# A helical minibinder against a PaaI family thioesterase

The surface covered by the binder was a stretch of β-sheet and an adjoining loop on a PaaI family thioesterase from a Syntrophomonadaceae bacterium. The binding outcomes described here are predictions, as are the structures, with no experimental measurements behind them.

Target sequence: MSEIENRGLEEELFNVLVEHNLQAPFYNMLGLKPTGLGKGWARYSLTLNRQHCNAQGIPHGGVIATMADTAMGNALGTMGIRPLTAELTLHLINSPQVGAQVVVEAEVVSTGSRLGFTKAIVTCEGRIVATAQGCFVNAGPVGP

Starting binder: SDEEIDRQTEELMERIRRLIEEAEDETVKNLLQMLLNLVQNTEDIDASDLQAFERFFDYLAELREELERAARQ

Folding the sequences together gives this model.
């Protein structure tokens, strides 16, 4: 199993979040992998292949949206919140190339008792692929 | 009580609707509309959520100013 960077999370929380990600069928279907977790922060990667493309051979915007939503939700997960997506805003800037590794980094901007607000940036080979913002509803605590 | 929470929620929604009517900036109107939708569809919104939304709003305003500044260069 690839190493996932732990930026200061308590070990029990880190392990719960990793296990949740490993068990996620949709992430596994896409090849979306966590590469880092820290308080209010998450990083994921995905290597694009032809299965991620539309009929014209261009990587589907929905794959990029999934990367952003996943990272932003898990950034809230590192703060102990089980996130449910309420709003996702995605700004597609550059299309990445098939075969490239795409990286997303997400951060929590703010939280209240019921809502979490987040941001993300998606990059590929040093270029910005997309930026995103999201609002999530707190569905309760992560783990015991 | 549930009746008190419902009244407070309705008062909050009415306040947000008035802010939407008074706003001159379309971006501000859109963000306030998002907040209204969240209050309508999420139980038990409280002051901490409004504070979180305000910080998110401030972040977006700062981002917009940064982008406008960069576009002039």
């Amino acid at each position: 199993m690839s190493e996932i960077e732990n930026r200061g999370l308590e070990e029990e929380l880190f392990n719960v979040l990793v296990e949740h990600n490993l068990q996620a069928p949709f992430y596994n279907m896409l090849g979306l992998k966590p590469t880092g977790l820290g308080k209010g922060w998450a990083r994921y990667s995905l290597t694009l292949n032809r299965q991620h493309c539309n009929a014209q051979g261009i990587p589907h915007g929905g794959v990029i949206a999934t990367m952003a939503d996943t990272a932003m939700g898990n950034a809230l997960g590192t703060m102990g919140i089980r996130p449910l997506t309420a709003e996702l805003t995605l700004h597609l800037i550059n299309s990445p190339q098939v075969g490239a590794q795409v990286v997303v980094e997400a951060e929590v901007v703010s939280t209240g008792s019921r809502l979490g607000f987040t941001k993300a940036i998606v990059t590929c080979e040093g270029r910005i692929v997309a930026t995103a913002q999201g609002c999530f509803v707190n569905a309760g605590p992560v783990g015991p | 009580s549930d009746e008190e929470i419902d009244r407070q929620t309705e008062e909050l929604m009415e306040r947000i609707r008035r802010l939407i009517e008074e706003a001159e900036d379309e971006t501000v109107k859109n963000l306030l509309q998002m907040l209204l939708n969240l209050v309508q569809n999420t139980e038990d919104i409280d002051a901490s959520d409004l504070q979180a939304f305000e910080r998110f709003f401030d972040y977006l305003a700062e981002l917009r100013e940064e982008l406008e500044r960069a576009a002039r260069q």

The target's strands presented V109, L115, F117 and C135, bordered by polar residues such as E87, K119 and Q133, while G112, S113 and R114 formed the loop. The 73-residue binder laid its second and third helices, and the loop between them, across this patch. Below, residues numbered up to 73 are the binder's, and all higher numbers are the target's.

## 1. M13K/L19A/N30T/F56Y

The binder's F56 lay against the target's V109, F117 and Q133, while the other mutated residues made no lasting contact. The predicted outcome was a gain in binding, and this variant became the running best.

Y56 kept V109 and F117. Helix 2 now reached H91 through T27, and T89 and Q133 through L31, although some packing at L115 and V137 was lost. The wider footprint may have helped, but no single mutation could be credited.

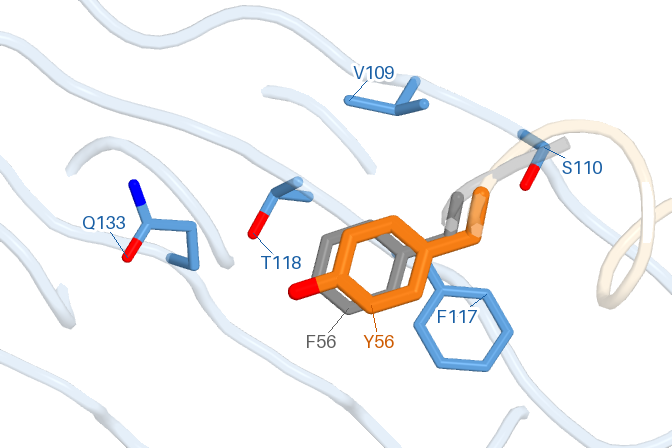
F56Y near V109, F117 and Q133, with the old side chain gray, the new one orange and target residues blue. In every panel, a dashed line is a polar contact in that particular model; the text counts only contacts that most of the models share.

## 2. L31I/L38A

L31 touched T89 and Q133, and L38 rested on E87, F117 and C135. This pair is worth a look because it severely impaired predicted binding.

I31 kept its partners, but A38 only grazed L115. A methyl group probably could not fill the space leucine had occupied.

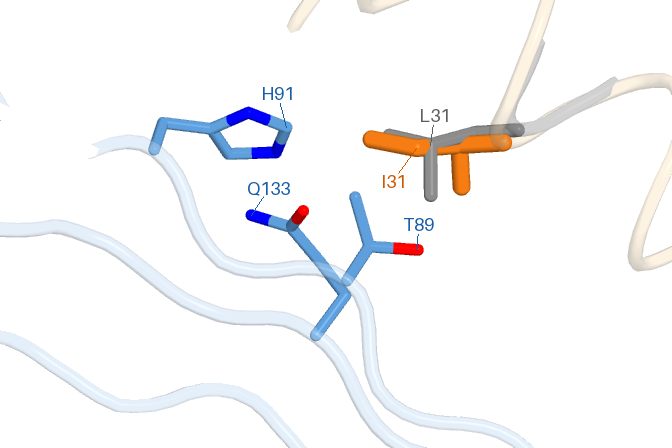
L31I beside the target's T89, H91 and Q133.

## 3. E43N/S48F

E43 hydrogen-bonded to R114 through its own backbone, and S48 to the backbone of S113. Bearing these substitutions, the binder was predicted to bind less strongly.

N43 preserved the backbone bond. F48, lacking a hydroxyl, merely brushed the target loop, and D49 lost a hydrogen bond to S113 while gaining a salt bridge to R114. The weakened bonding around S113 was the likely cost.

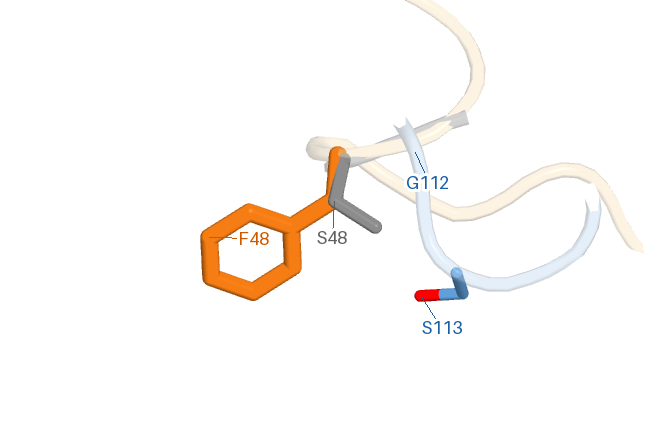
S48F next to the target's G112 and S113.

## 4. T27A/A52L

Consider T27, which touched H91, and A52, which sat against S110 and T111 with a backbone hydrogen bond to S110. With both mutated, the modelled affinity was sharply lowered.

The binder could not be placed reliably. Leucine may have been too large where the helix approached the strand so closely.

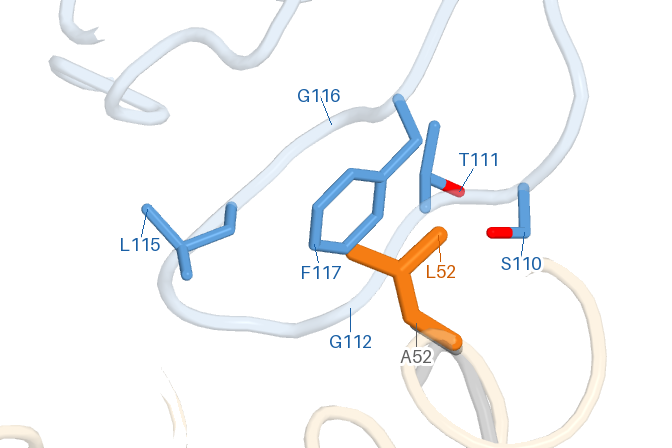
A52L overlaid on the earlier design's pose, near the target's S110, T111 and F117.

## 5. M34Y/Y59D

M34 contacted E87, while Y59 spanned V109, K119 and Q133 and hydrogen-bonded to Q133. In the prediction, this variant performed far worse than the running best.

Y34 added C135, and D59 formed a salt bridge with K119 but no longer reached Q133. Packing by L35, L38 and Y56 also thinned. The new charge pair apparently did not make up for those losses.

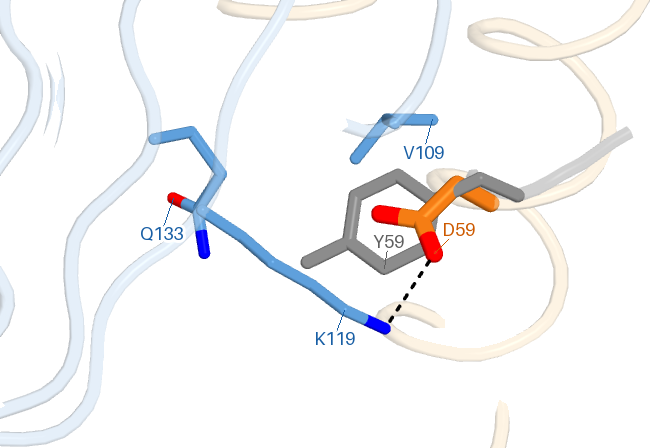
Y59D with the target's V109, K119 and Q133.

## 6. T27V/D49N

T27 lay against H91, and D49 hydrogen-bonded to S113 and to the backbone of both S113 and R114. Predicted affinity was badly compromised.

No dependable binding geometry emerged. Asparagine replaces an acceptor oxygen with a donor and removes the charge, which probably suited the loop's backbone NH groups poorly, though T27V may have contributed.

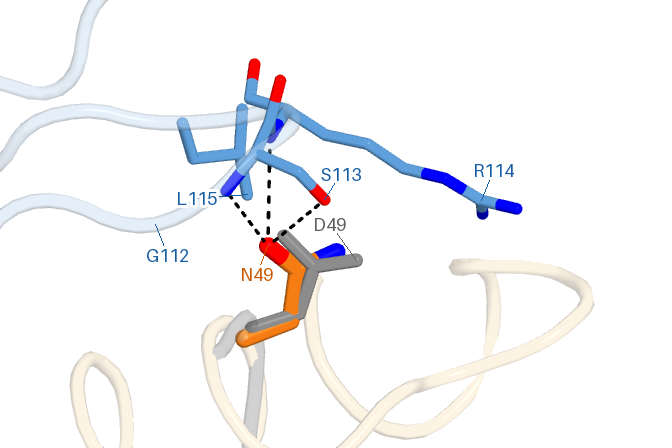
D49N at the target's G112, S113, R114 and L115.

## 7. D46E/Y56L

D46 hydrogen-bonded to S113, and Y56 covered V109 and F117. The computed outcome was a large loss of binding.

The arrangement of the complex became uncertain. Glutamate's extra carbon could have misplaced the carboxylate, or leucine could have covered the sheet less well than a ring.

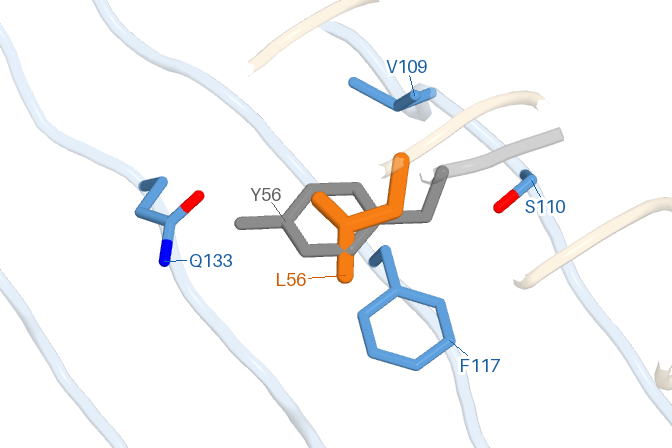
Y56L near the target's V109, F117 and Q133.

## 8. D46N/D49F

Both aspartates hydrogen-bonded to S113, and D49 also engaged R114. Replacing them was predicted to impair binding greatly.

The binder found no convincing position. Phenylalanine's side chain cannot make these bonds, so the polar attachment to the loop was presumably disrupted.

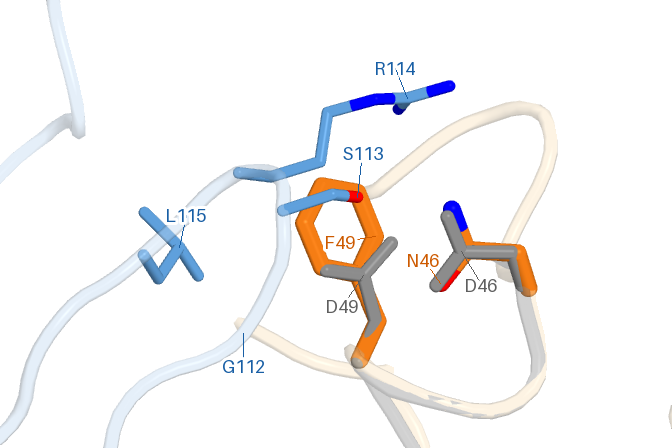
D49F and D46N overlaid on the earlier design's pose, beside the target's S113 and R114.

## 9. L38F/D44I/S48K/L63F

L38 contacted E87, F117 and C135. D44 made a backbone hydrogen bond to R114, S48 bonded to S113, and L63 skimmed Q133. With these substitutions, the binder was expected to bind much less strongly.

F38 lost E87, I44 and K48 lost their hydrogen bonds, and F63 made only glancing contacts. L35 also left F117, and D49 lost a bond to S113. The damage was probably shared between sheet and loop.

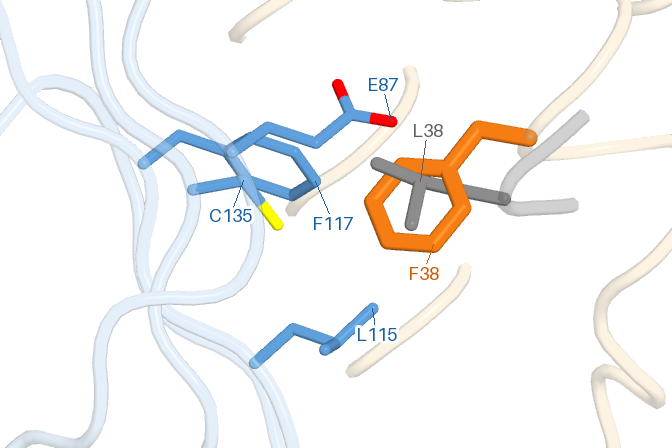
L38F among the target's E87, L115, F117 and C135.

## 10. T42E/D44T

T42 lightly touched R114 and L115, while D44's backbone bonded to R114. Modelled affinity was neither appreciably raised nor lowered, and the running best stayed.

E42 formed a salt bridge with R114, but T44 lost contact and E43's backbone bond disappeared. These changes may have cancelled out.

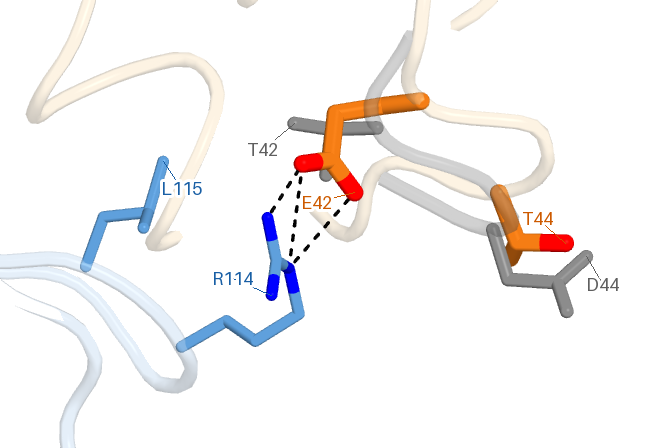
T42E and D44T near the target's R114 and L115.

## 11. L35F/L63I

L35 leaned on F117, and L63 just reached Q133. This variant was predicted to perform worse than the running best.

Both replacements kept those partners, and the small shifts elsewhere, including T27 leaving H91, did not clearly explain the decline.

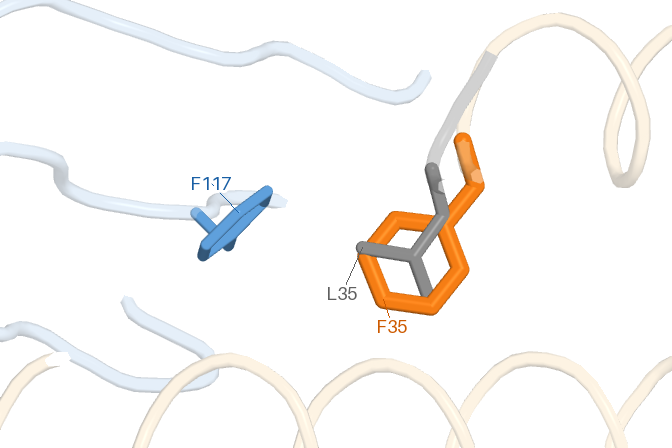
L35F against the target's F117.

## 12. A52G/Y59L

A52 fitted against S110 and T111, and Y59 against V109, K119 and Q133. Computed affinity was heavily compromised.

No binding mode could be assigned with confidence. Glycine removes a packing methyl and tends to destabilize helices, while leucine lacks tyrosine's reach and hydroxyl. Either could have mattered.

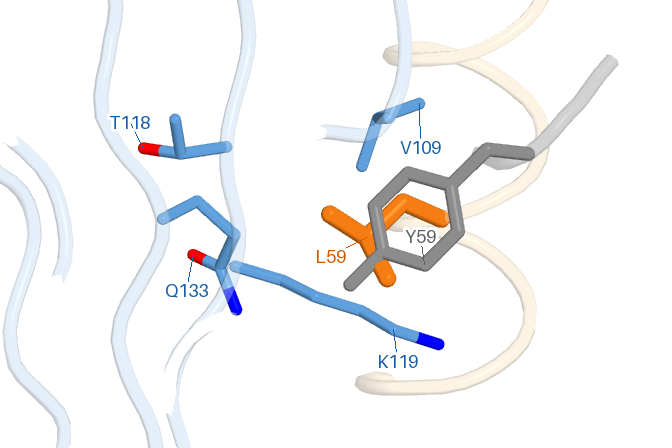
Y59L beside the target's V109, K119 and Q133.

## 13. M34L/A52Y/R55I/Y56L

M34 touched E87, A52 and R55 met S110, and Y56 lay over V109 and F117. The predicted result was a major loss of binding.

The placement was too uncertain to interpret. Crowding at position 52 and removal of the ring at 56 were plausible causes, consistent with variants 4 and 7.

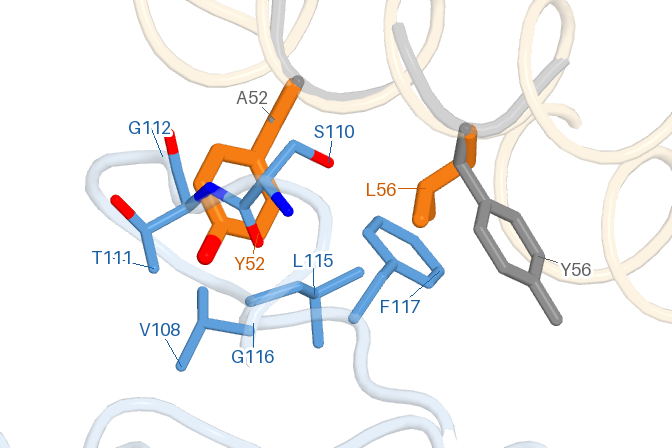
A52Y and Y56L overlaid on the earlier design's pose, near the target's S110, T111 and F117.

## 14. V28A/L38I

V28 had no persistent target contact, whereas L38 sat on E87, F117 and C135. Together the mutations improved predicted binding, and this variant became the running best.

I38 kept the same partners and T27 lost H91, so the contacts offered no clear explanation. Isoleucine may have fitted better, or alanine may have favored the helix.

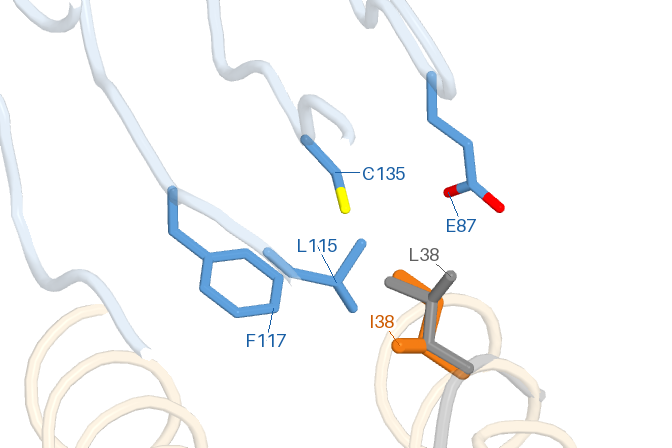
L38I with the target's E87, L115, F117 and C135.

## 15. R55L/L63S

R55 rested on S110, and L63 grazed Q133. Carrying both substitutions, the binder was predicted to bind far less strongly.

L55 still touched S110, while S63 made no steady contact. So little changed that the cause was unclear, though L63 may have supported the binder's own fold.

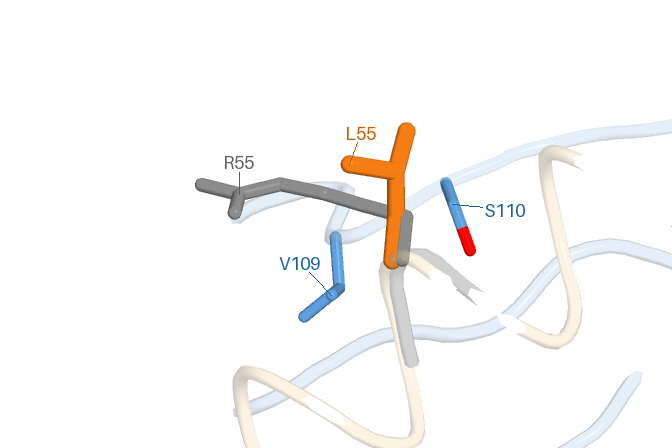
R55L next to the target's V109 and S110.

## 16. F53Y/L63T

F53 covered L115 and F117, and L63 lay at the edge of Q133. Relative to the running best, modelled affinity was greatly lowered.

Y53 kept its partners, and T63 lost its marginal contact. The contacts did not account for the drop, but a hydroxyl in a hydrophobic site, or a polar residue replacing L63, could have been costly.

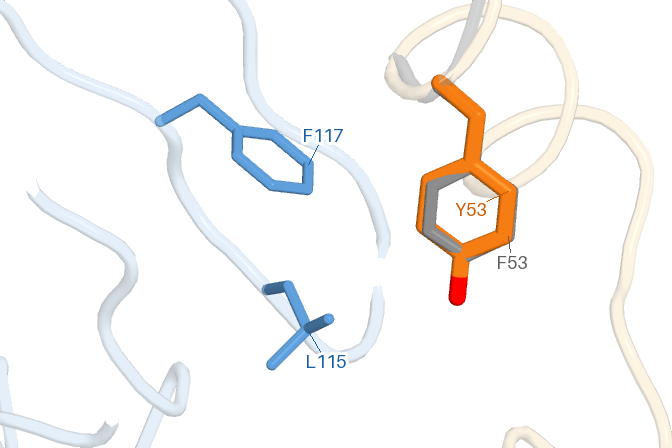
F53Y over the target's L115 and F117.

## 17. I38F/D46L/A52G/F53Y

I38 and F53 both contacted F117, D46 bonded to S113, and A52 adjoined S110 and T111. In the calculation, this variant fared far worse than the running best.

It yielded no trustworthy complex. With sheet packing and a loop hydrogen bond altered together, the causes could not be separated.

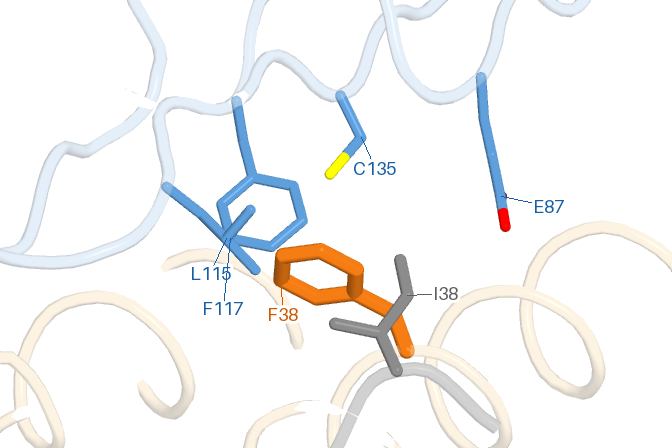
I38F overlaid on the earlier design's pose, among the target's E87, L115, F117 and C135.

## 18. I38A/D44N/D49Q/Y59F

I38 lay on E87, F117 and C135. D44 now formed a salt bridge with R114, D49 bonded to the target loop, and Y59 bonded to Q133. Predicted affinity was severely compromised.

The binder's position was unresolved. Losing hydrophobic bulk, both negative charges and the tyrosine hydroxyl probably weakened several attachments at once.

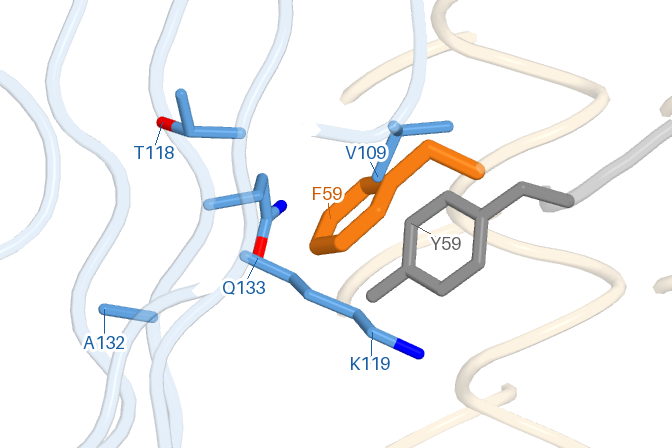
Y59F near the target's V109, K119 and Q133.

## 19. F53Y/Y59R

F53 contacted L115 and F117, and Y59 contacted V109, K119 and Q133. The modelled outcome was a steep loss of binding.

Y53 retained only F117. R59 kept V109 but put a positive charge near K119, which probably caused repulsion. Helix 2 contacts also shifted, with L31 leaving T89 and Q133, and I38 trading F117 for A86 and L115.

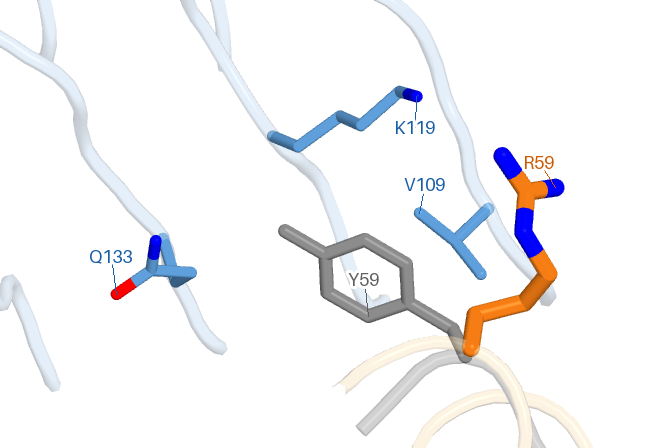
Y59R with the target's V109, K119 and Q133.

## The best design

Variant 14 was the best overall, carrying M13K/L19A/V28A/N30T/L38I/F56Y. Its predicted binding was far better than that of the starting design, and its interface was confidently modelled.

Final binder: SDEEIDRQTEELKERIRRAIEEAEDETAKTLLQMLLNIVQNTEDIDASDLQAFERYFDYLAELREELERAARQ

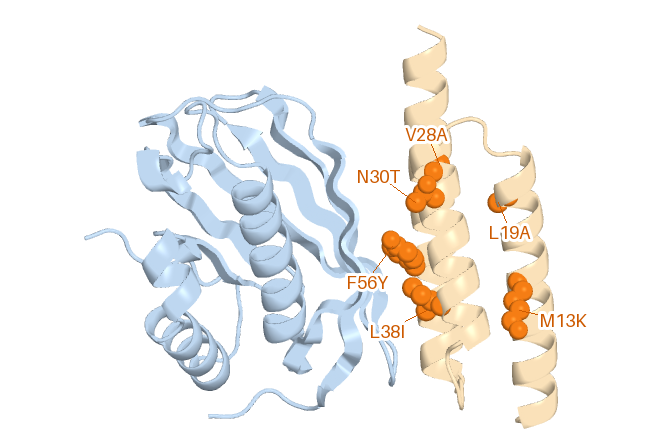
The final complex, with the target pale blue, the binder pale orange and side chains that differ from the start as orange spheres.

## What this target wants

Since mutations always came in groups, the preferences at individual positions are inferences. On the sheet, the predictions favored hydrophobic cover around the target's F117 from the binder's L35, I38, F53 and Y56, flanked by L31 and M34. Position 38 suited a medium-sized aliphatic side chain, and position 56 an aromatic ring. Alanine suited the close approach of position 52 to S110, and tyrosine at 59 combined packing with a hydrogen bond to Q133.

At the target's S113 and R114, the predictions favored short polar side chains, namely D46, S48 and especially D49, which bonded to the loop's backbone. The binder's positions 42 and 44 appeared more tolerant.

The predictions argued against alanine or phenylalanine at 38, glycine or bulky residues at 52, tyrosine at 53 and leucine at 56. Every variant replacing D46, S48, D49, R55, Y59 or L63 also lost ground, although L63 hardly reached the target. New salt bridges never came with a predicted gain, so the safer course appeared to be preserving the sheet packing and the hydrogen bonds to the loop together.